User: Which surface does this nanobody cover on its target, an alcohol dehydrogenase catalytic domain-containing protein from Nocardia brasiliensis?

Target: MSVPTMMRALEQTSLRGPRDMRAIADAPVPVPGPGEVLIRVDAAGVNFVDISRSYGTFRGGPQPPYLAGFEAAGEVVALGPEVTAPAPGARVFGVGEAAFAEYMVLPAAAGPAGAPRLDPPEGPGVGG

Starting nanobody: DVQLVESGGGLVQPGGSLRLSCAASGRTFSYAANGWFRQAPGKEREFVVAINRYGDTKDAVSLEGRFTISRDNAKNTVYLQINSLRPEDTAVYYCASRASYGSGLYDGEEAFQYWGQGTLVTVSS

A model of the two together, with the target as the first chain:
Amino acid sequence: MSVPTMMRALEQTSLRGPRDMRAIADAPVPVPGPGEVLIRVDAAGVNFVDISRSYGTFRGGPQPPYLAGFEAAGEVVALGPEVTAPAPGARVFGVGEAAFAEYMVLPAAAGPAGAPRLDPPEGPGVGG
Amino acid sequence: DVQLVESGGGLVQPGGSLRLSCAASGRTFSYAANGWFRQAPGKEREFVVAINRYGDTKDAVSLEGRFTISRDNAKNTVYLQINSLRPEDTAVYYCASRASYGSGLYDGEEAFQYWGQGTLVTVSS
Repeated sequence: MSVPTMMRALEQTSLRGPRDMRAIADAPVPVPGPGEVLIRVDAAGVNFVDISRSYGTFRGGPQPPYLAGFEAAGEVVALGPEVTAPAPGARVFGVGEAAFAEYMVLPAAAGPAGAPRLDPPEGPGVGG
Repeated sequence: DVQLVESGGGLVQPGGSLRLSCAASGRTFSYAANGWFRQAPGKEREFVVAINRYGDTKDAVSLEGRFTISRDNAKNTVYLQINSLRPEDTAVYYCASRASYGSGLYDGEEAFQYWGQGTLVTVSS
């Protein structure tokens, strides 16, 4: 029901690939800023971008440590300042940062959620 | 929770320089975006400068580059270097922080989750 202050997430610790990804339990839940919504993640996609970033072969990719995951679907649970849509409870999907986490921020213009090829991440607080 | 403690304020002469420090406590300094704001007497608090976790910065254009933010991850500290001080820079300076997992730069008060108590800078006239 309420949004916690801390969450589980997957942290990439090296550029030696996904084997050096580790679960952490104390990632702060982000606050949605202007033009953003906060979603509870129920599915995150693993794609070539995620793998490339983990090996350091994606141009402009993040340096460790970083929270992994690029793309997710979920339920809107909080709105940023002056954001009116999508409404709380709406299902959406989009791209962003830290998608392998229980919560993430997405642009408010994120597309409607579908039945994508994504599966729910193991261990997140989906359905709560 | 994150706690922020500013220090380094004081009385300075016009044309001088000052470095403010913001010591952060709490779990995830490396996953933070930070900013400095200031409030002059009788005015609303205003944005000064921000930094993201990658070291990219954004400053208020009206301050003409006299204010530089930096961070030292080993010391969990954010700094504000203020150069060419003018009497109109007299204000309480506040450090602010938020959780950030990407490259966002934030210049609005509403984007920040944690705030210090402020440190007073007085520039003699």

Expert: It covers mostly proline-rich loops, around target D26 to V31 and P65 to L67. All structures and binding effects here are computed estimates, untested by experiment. Numbering is sequential along each chain, with no antibody scheme. Each step mutates the reference, the best binder so far.

User: In CDR1, binder Y31 hydrogen-bonds to target E11 and the Y66 backbone and lies against P65, Y66 and L67. In CDR2, Y54 grazes target P62. Would you keep Y31R+Y54N or drop it?

Expert: Drop it; predicted binding suffers badly. No reliable pose emerges. Arginine may suit that largely nonpolar patch poorly, though Y54N could also contribute.

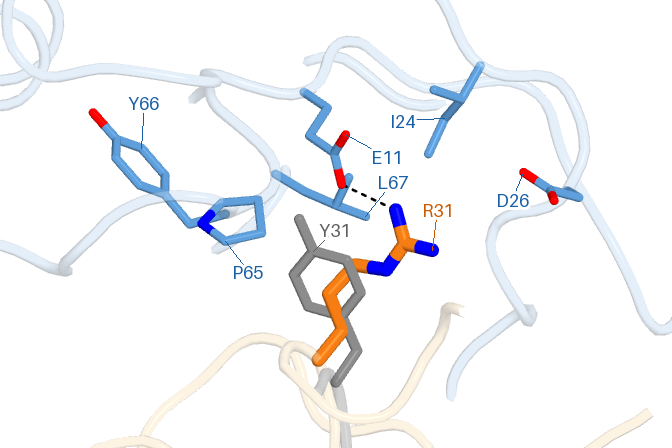
Y31R near target E11, Y66 and L67, with the old side chain gray, the new one orange and target residues blue. In every panel, a dashed line is a polar contact in that particular model; the description keeps to bonds found in a majority of the models.

User: Binder R27 in CDR1 forms a salt bridge with target D26 and sits near the like-charged R22. Does R27K improve recognition?

Expert: No, predicted recognition is about the same. Lysine keeps the bridge, suggesting either positive side chain serves.

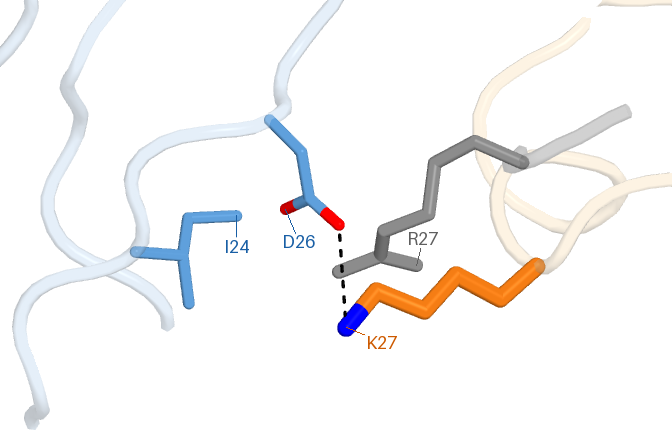
R27K beside target I24 and D26.

User: Take binder Y31 again, on the target's Y66 patch, with A33 and A111, which make no steady contact. With Y31L+A33Y+A111S, do we lose affinity?

Expert: No, predicted affinity is kept. None of the new residues holds a contact, and binder Y101 loses its packing against target P28, but binder A99 gains a backbone hydrogen bond with target V31. The tyrosine at 31 seems replaceable.

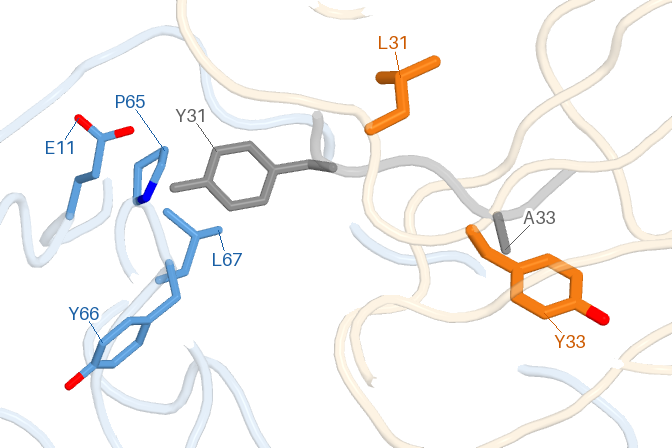
Y31L and A33Y with target E11, P65, Y66 and L67.

User: In CDR3, R98 hydrogen-bonds to the target's V31 backbone and E110 touches target P81. Binder Y101 bonds to the target's P28 backbone and nestles among P28, P30, L67 and A98. R98K+Y101L+E110D: good idea or bad?

Expert: Bad idea; predicted binding drops steeply. The binder cannot be placed with confidence. Losing Y101's ring and hydroxyl is a plausible cause, but the other mutations shorten contacting side chains too.

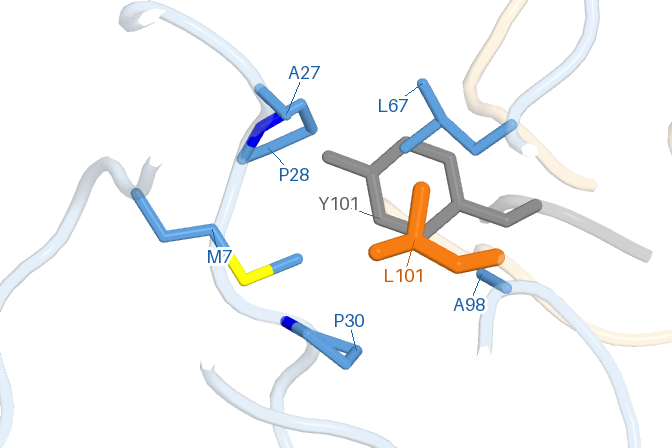
Y101L among target P28, P30, L67 and A98.

User: Binder Y31 and Y101 both reach target L67, while Y54 skims P62. Is Y31G+Y54D+Y101W favourable?

Expert: No, it is predicted to be strongly unfavourable, with no dependable pose. Glycine removes a packing surface, and tryptophan may be too bulky for Y101's niche.

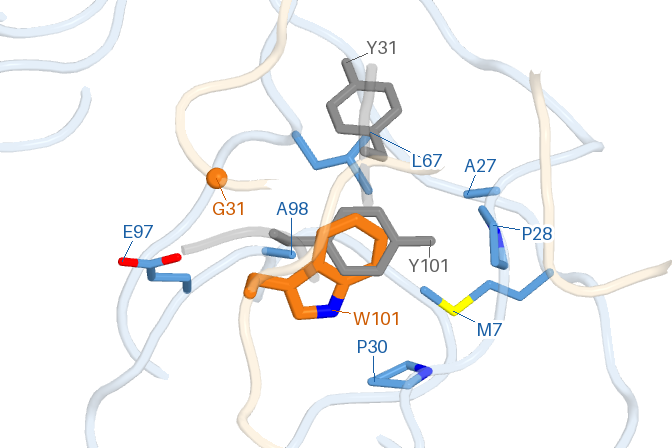
Y101W and Y31G with target P28, P30 and L67.

User: Besides binder Y31 on the target's Y66 patch, CDR3's G102 brushes target E97 and Q113 rests on target V31. Keep or drop Y31V+G102R+Q113V?

Expert: Drop it; modelled binding is far worse. The pose becomes uncertain, so no contacts explain the loss. Valine may be too short at either position.

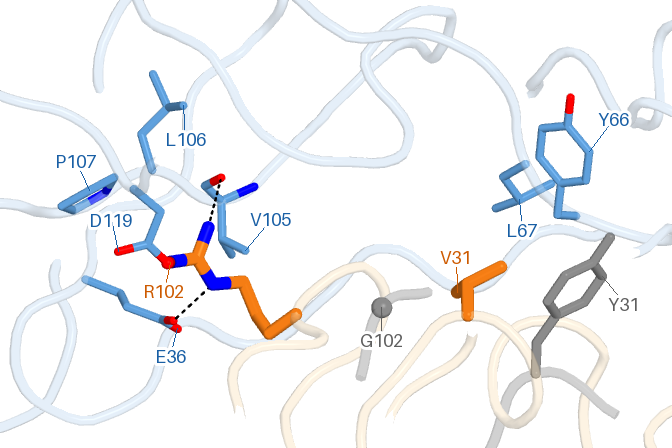
G102R and Y31V with target E36, Y66, L67 and V105.

User: Binder Y31 hydrogen-bonds to target E11, and Y101 to the target's P28 backbone. Does Y31F+Y101F improve recognition?

Expert: No, predicted recognition worsens sharply, leaving no trustworthy pose. Only two hydroxyls are removed. Since Y31L was tolerated earlier, I suspect Y101's matters more, though this step doesn't isolate it.

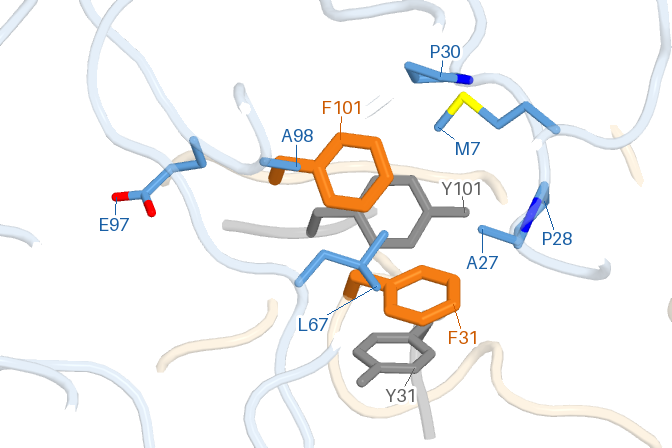
Y101F and Y31F with target P28, P30, L67 and A98.

User: Binder N34 in CDR1 and D107 in CDR3 have no steady contact, and E110 leans on target P81. With N34T+D107P+E110S, do we lose affinity?

Expert: No, we gain predicted affinity, and this becomes the reference. T34 and P107 stay off the target, and S110 only grazes P81. Elsewhere, binder R27 reaches target I24, Y31 reaches P28, and A99 makes a backbone bond with V31. The effect may be indirect, perhaps through proline stiffening CDR3.

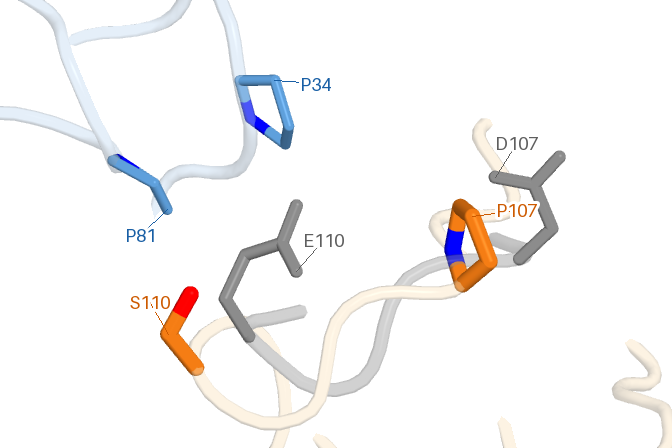
E110S and D107P with target P34 and P81.

User: In this reference, CDR2's Y54 and D56 contact the target's tail between P124 and V126. CDR3's Y106 covers target G33 and P34 and hydrogen-bonds to E36. Y54H+D56I+Y106D: good idea or bad?

Expert: Neither; predicted binding holds steady. The pose shifts: H54 bonds to the target's G60 backbone and meets G61 and P62, while I56 and D106 lose contact. Binder S30 and R53 gain contacts as R27 loses some, so the changes may cancel.

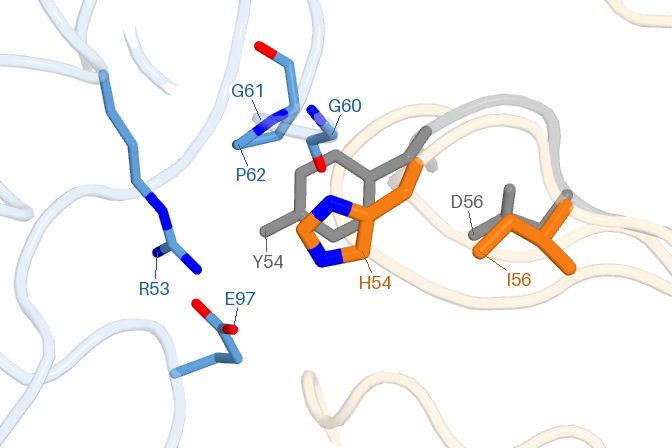
Y54H and D56I near target G60, G61 and P62, with the old binder laid onto the new pose.

User: Binder Y31 now bonds to target E11 and touches P28, Y66 and L67. Its neighbour A32 makes no steady contact. Is Y31L+A32L favourable?

Expert: Yes, it is predicted to be favourable, and we carry it forward. L31 sits against target Y66 and L67, and L32 just reaches P28. Binder D1 gains target M6, and T28 gains D26 and P28, although two hydrogen bonds to target V31 disappear. Nonpolar packing may compensate. Y31L was neutral in another combination, so it can't take the credit alone.

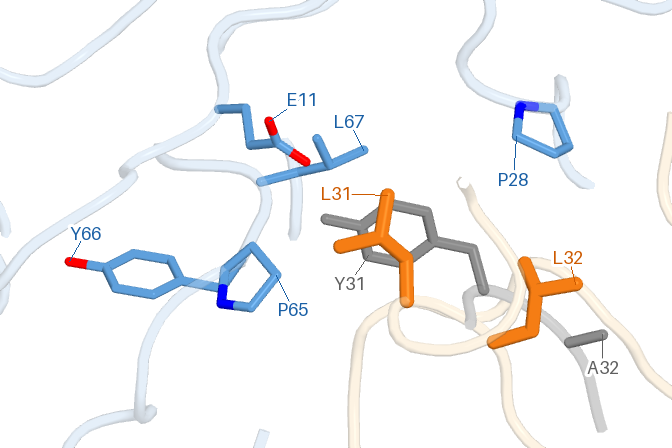
Y31L and A32L with target P28, Y66 and L67.

User: Binder L105 in CDR3 has no steady target contact. Keep or drop L105K?

Expert: Drop it; predicted binding suffers. Lysine finds no partner either. Binder R98 trades a salt bridge with target E36 for a bond to the V31 backbone, but the contacts don't clearly explain the loss.

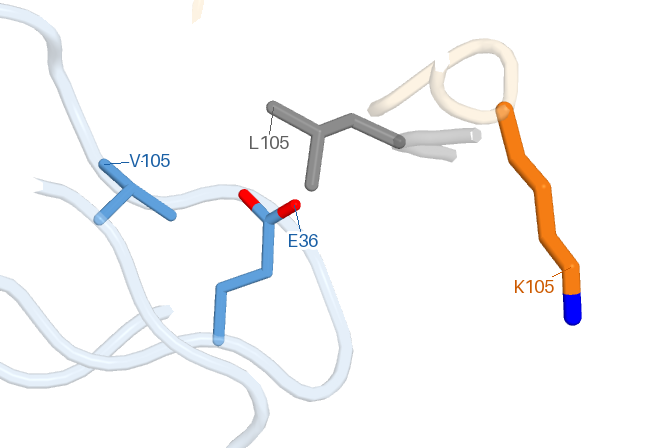
L105K near target E36 and V105.

User: In CDR3, S103 hydrogen-bonds to the backbone of target G127 and G128, while G104 and L105 hold no contact. Does S103T+G104V+L105N improve recognition?

Expert: No, modelled recognition worsens. None of the three contacts the target steadily, though binder R98 regains its bond to target V31. Branched side chains at 103 and 104 may restrict the loop's shape.

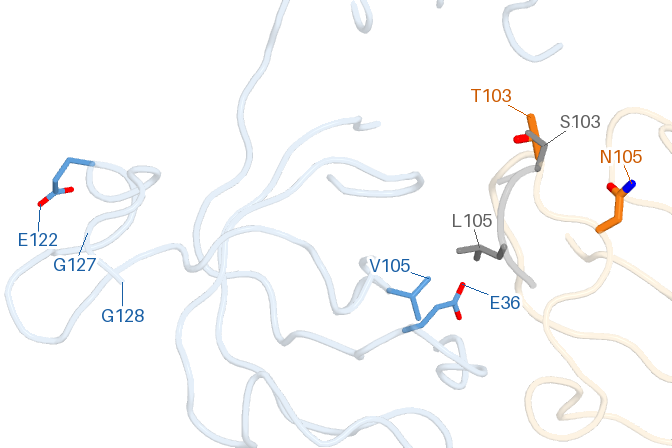
S103T and L105N with target E36, G127 and G128.

User: In CDR3, A99 lies against target P28 and P30, Y101 bonds to the P28 backbone, and L105 makes no contact. With A99Y+Y101F+L105M, do we lose affinity?

Expert: Yes, predicted affinity falls greatly, and no convincing pose remains. Tyrosine may crowd the prolines, and position 101 again lacks its hydroxyl.

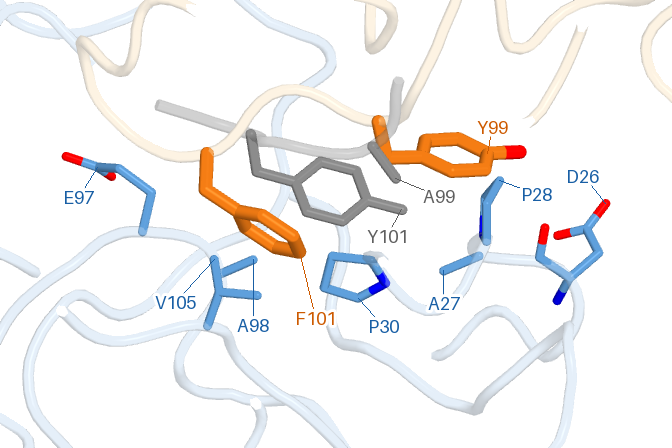
Y101F and A99Y near target P28 and P30, with the variant laid onto the earlier design's pose.

User: Take binder A99 on those same prolines, plus the non-contacting G104. A99I+G104R: good idea or bad?

Expert: Bad idea; computed binding drops heavily, without a reliable placement. Position 99 may only have room for something small, although losing the flexible glycine could also hurt.

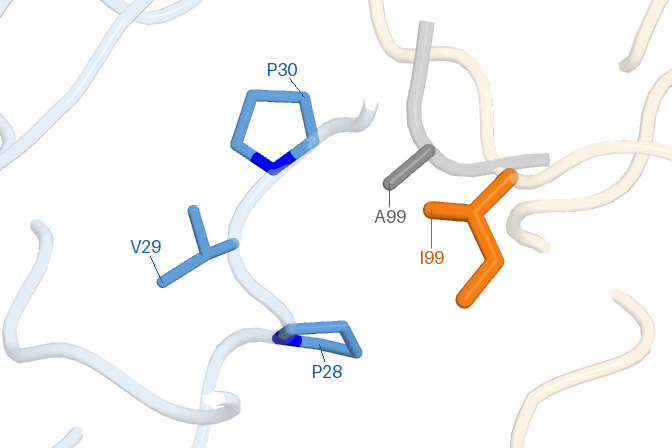
A99I beside target P28, V29 and P30.

User: Binder T28 in CDR1 touches target D26 and P28, and Y106 rests on target P34. Is T28S+Y106K favourable?

Expert: No, it is predicted to be very unfavourable. S28 keeps target P28 but loses D26, and K106 only skims P34 and E36. Thinner packing may be responsible, though Y106 was replaced in an earlier, neutral step.

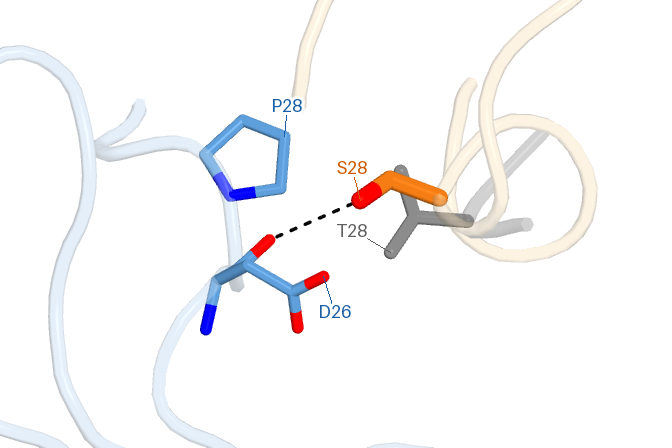
T28S beside target D26 and P28.

User: Back to binder S103, with its bonds to target G127 and G128. Keep or drop S103G?

Expert: Keep it; predicted binding improves, giving a new reference. Glycine makes no steady contact, so those bonds appear dispensable. Binder Y106 gains target P81, and R98 swaps target E36 for V31. That swap also accompanied L105K, so added loop flexibility seems a likelier reason.

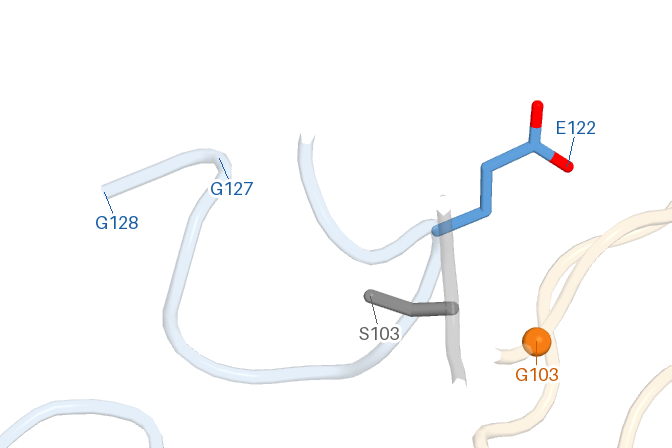
S103G near target E122, G127 and G128.

User: Binder Y54, G102 and S110 now lightly touch target P62, E97 and V31, respectively. Does Y54H+G102R+S110A improve recognition?

Expert: No, predicted recognition is essentially unchanged, so the reference stays. H54 and A110 keep those light touches. R102 forms a salt bridge with target E36 and meets E97, V105 and P107, but the cost of burying its charge may offset that.

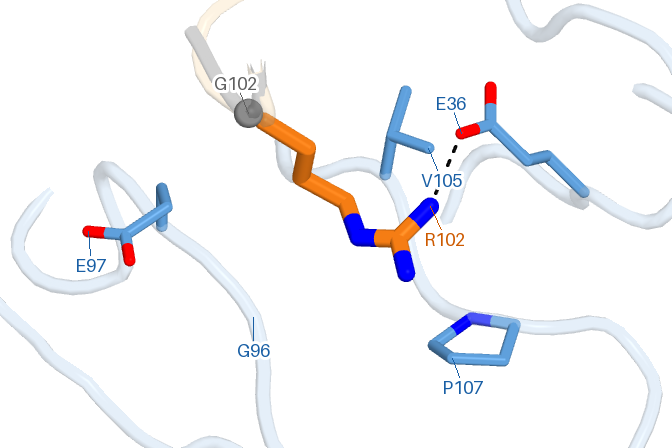
G102R among target E36, E97, V105 and P107.

User: Which design is best overall?

Expert: The one carrying Y31L+A32L+N34T+S103G+D107P+E110S. It has a confidently modelled interface and is predicted to bind far better than the start.

Final nanobody: DVQLVESGGGLVQPGGSLRLSCAASGRTFSLLATGWFRQAPGKEREFVVAINRYGDTKDAVSLEGRFTISRDNAKNTVYLQINSLRPEDTAVYYCASRASYGGGLYPGESAFQYWGQGTLVTVSS

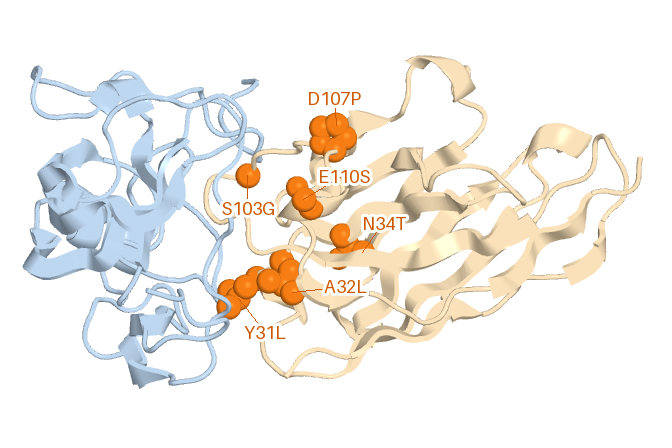
The final complex, with the target pale blue, the binder pale orange and mutated side chains as orange spheres.

User: So what does this target want from a binder?

Expert: The predictions favor nonpolar packing around target P28, P30, Y66 and L67, supported by hydrogen bonds to the target's backbone. In CDR3, that means tyrosine at 101 and a small residue at 99, with R98 and Q113 bonding to the backbone of target V31 and V29, and Y106 covering P34 and P81. In CDR1, they favor a positive charge at 27 facing target D26, threonine at 28, and leucines at 31 and 32. Binder R53 in CDR2 adds a bond to the target's P65 backbone.

Away from these contacts, glycine at 103 helps in the models, as does T34 with P107 and S110, while lysine at 105 hurts. The predictions also argue against replacing Y101 or enlarging A99, though those mutations only ever appear alongside others.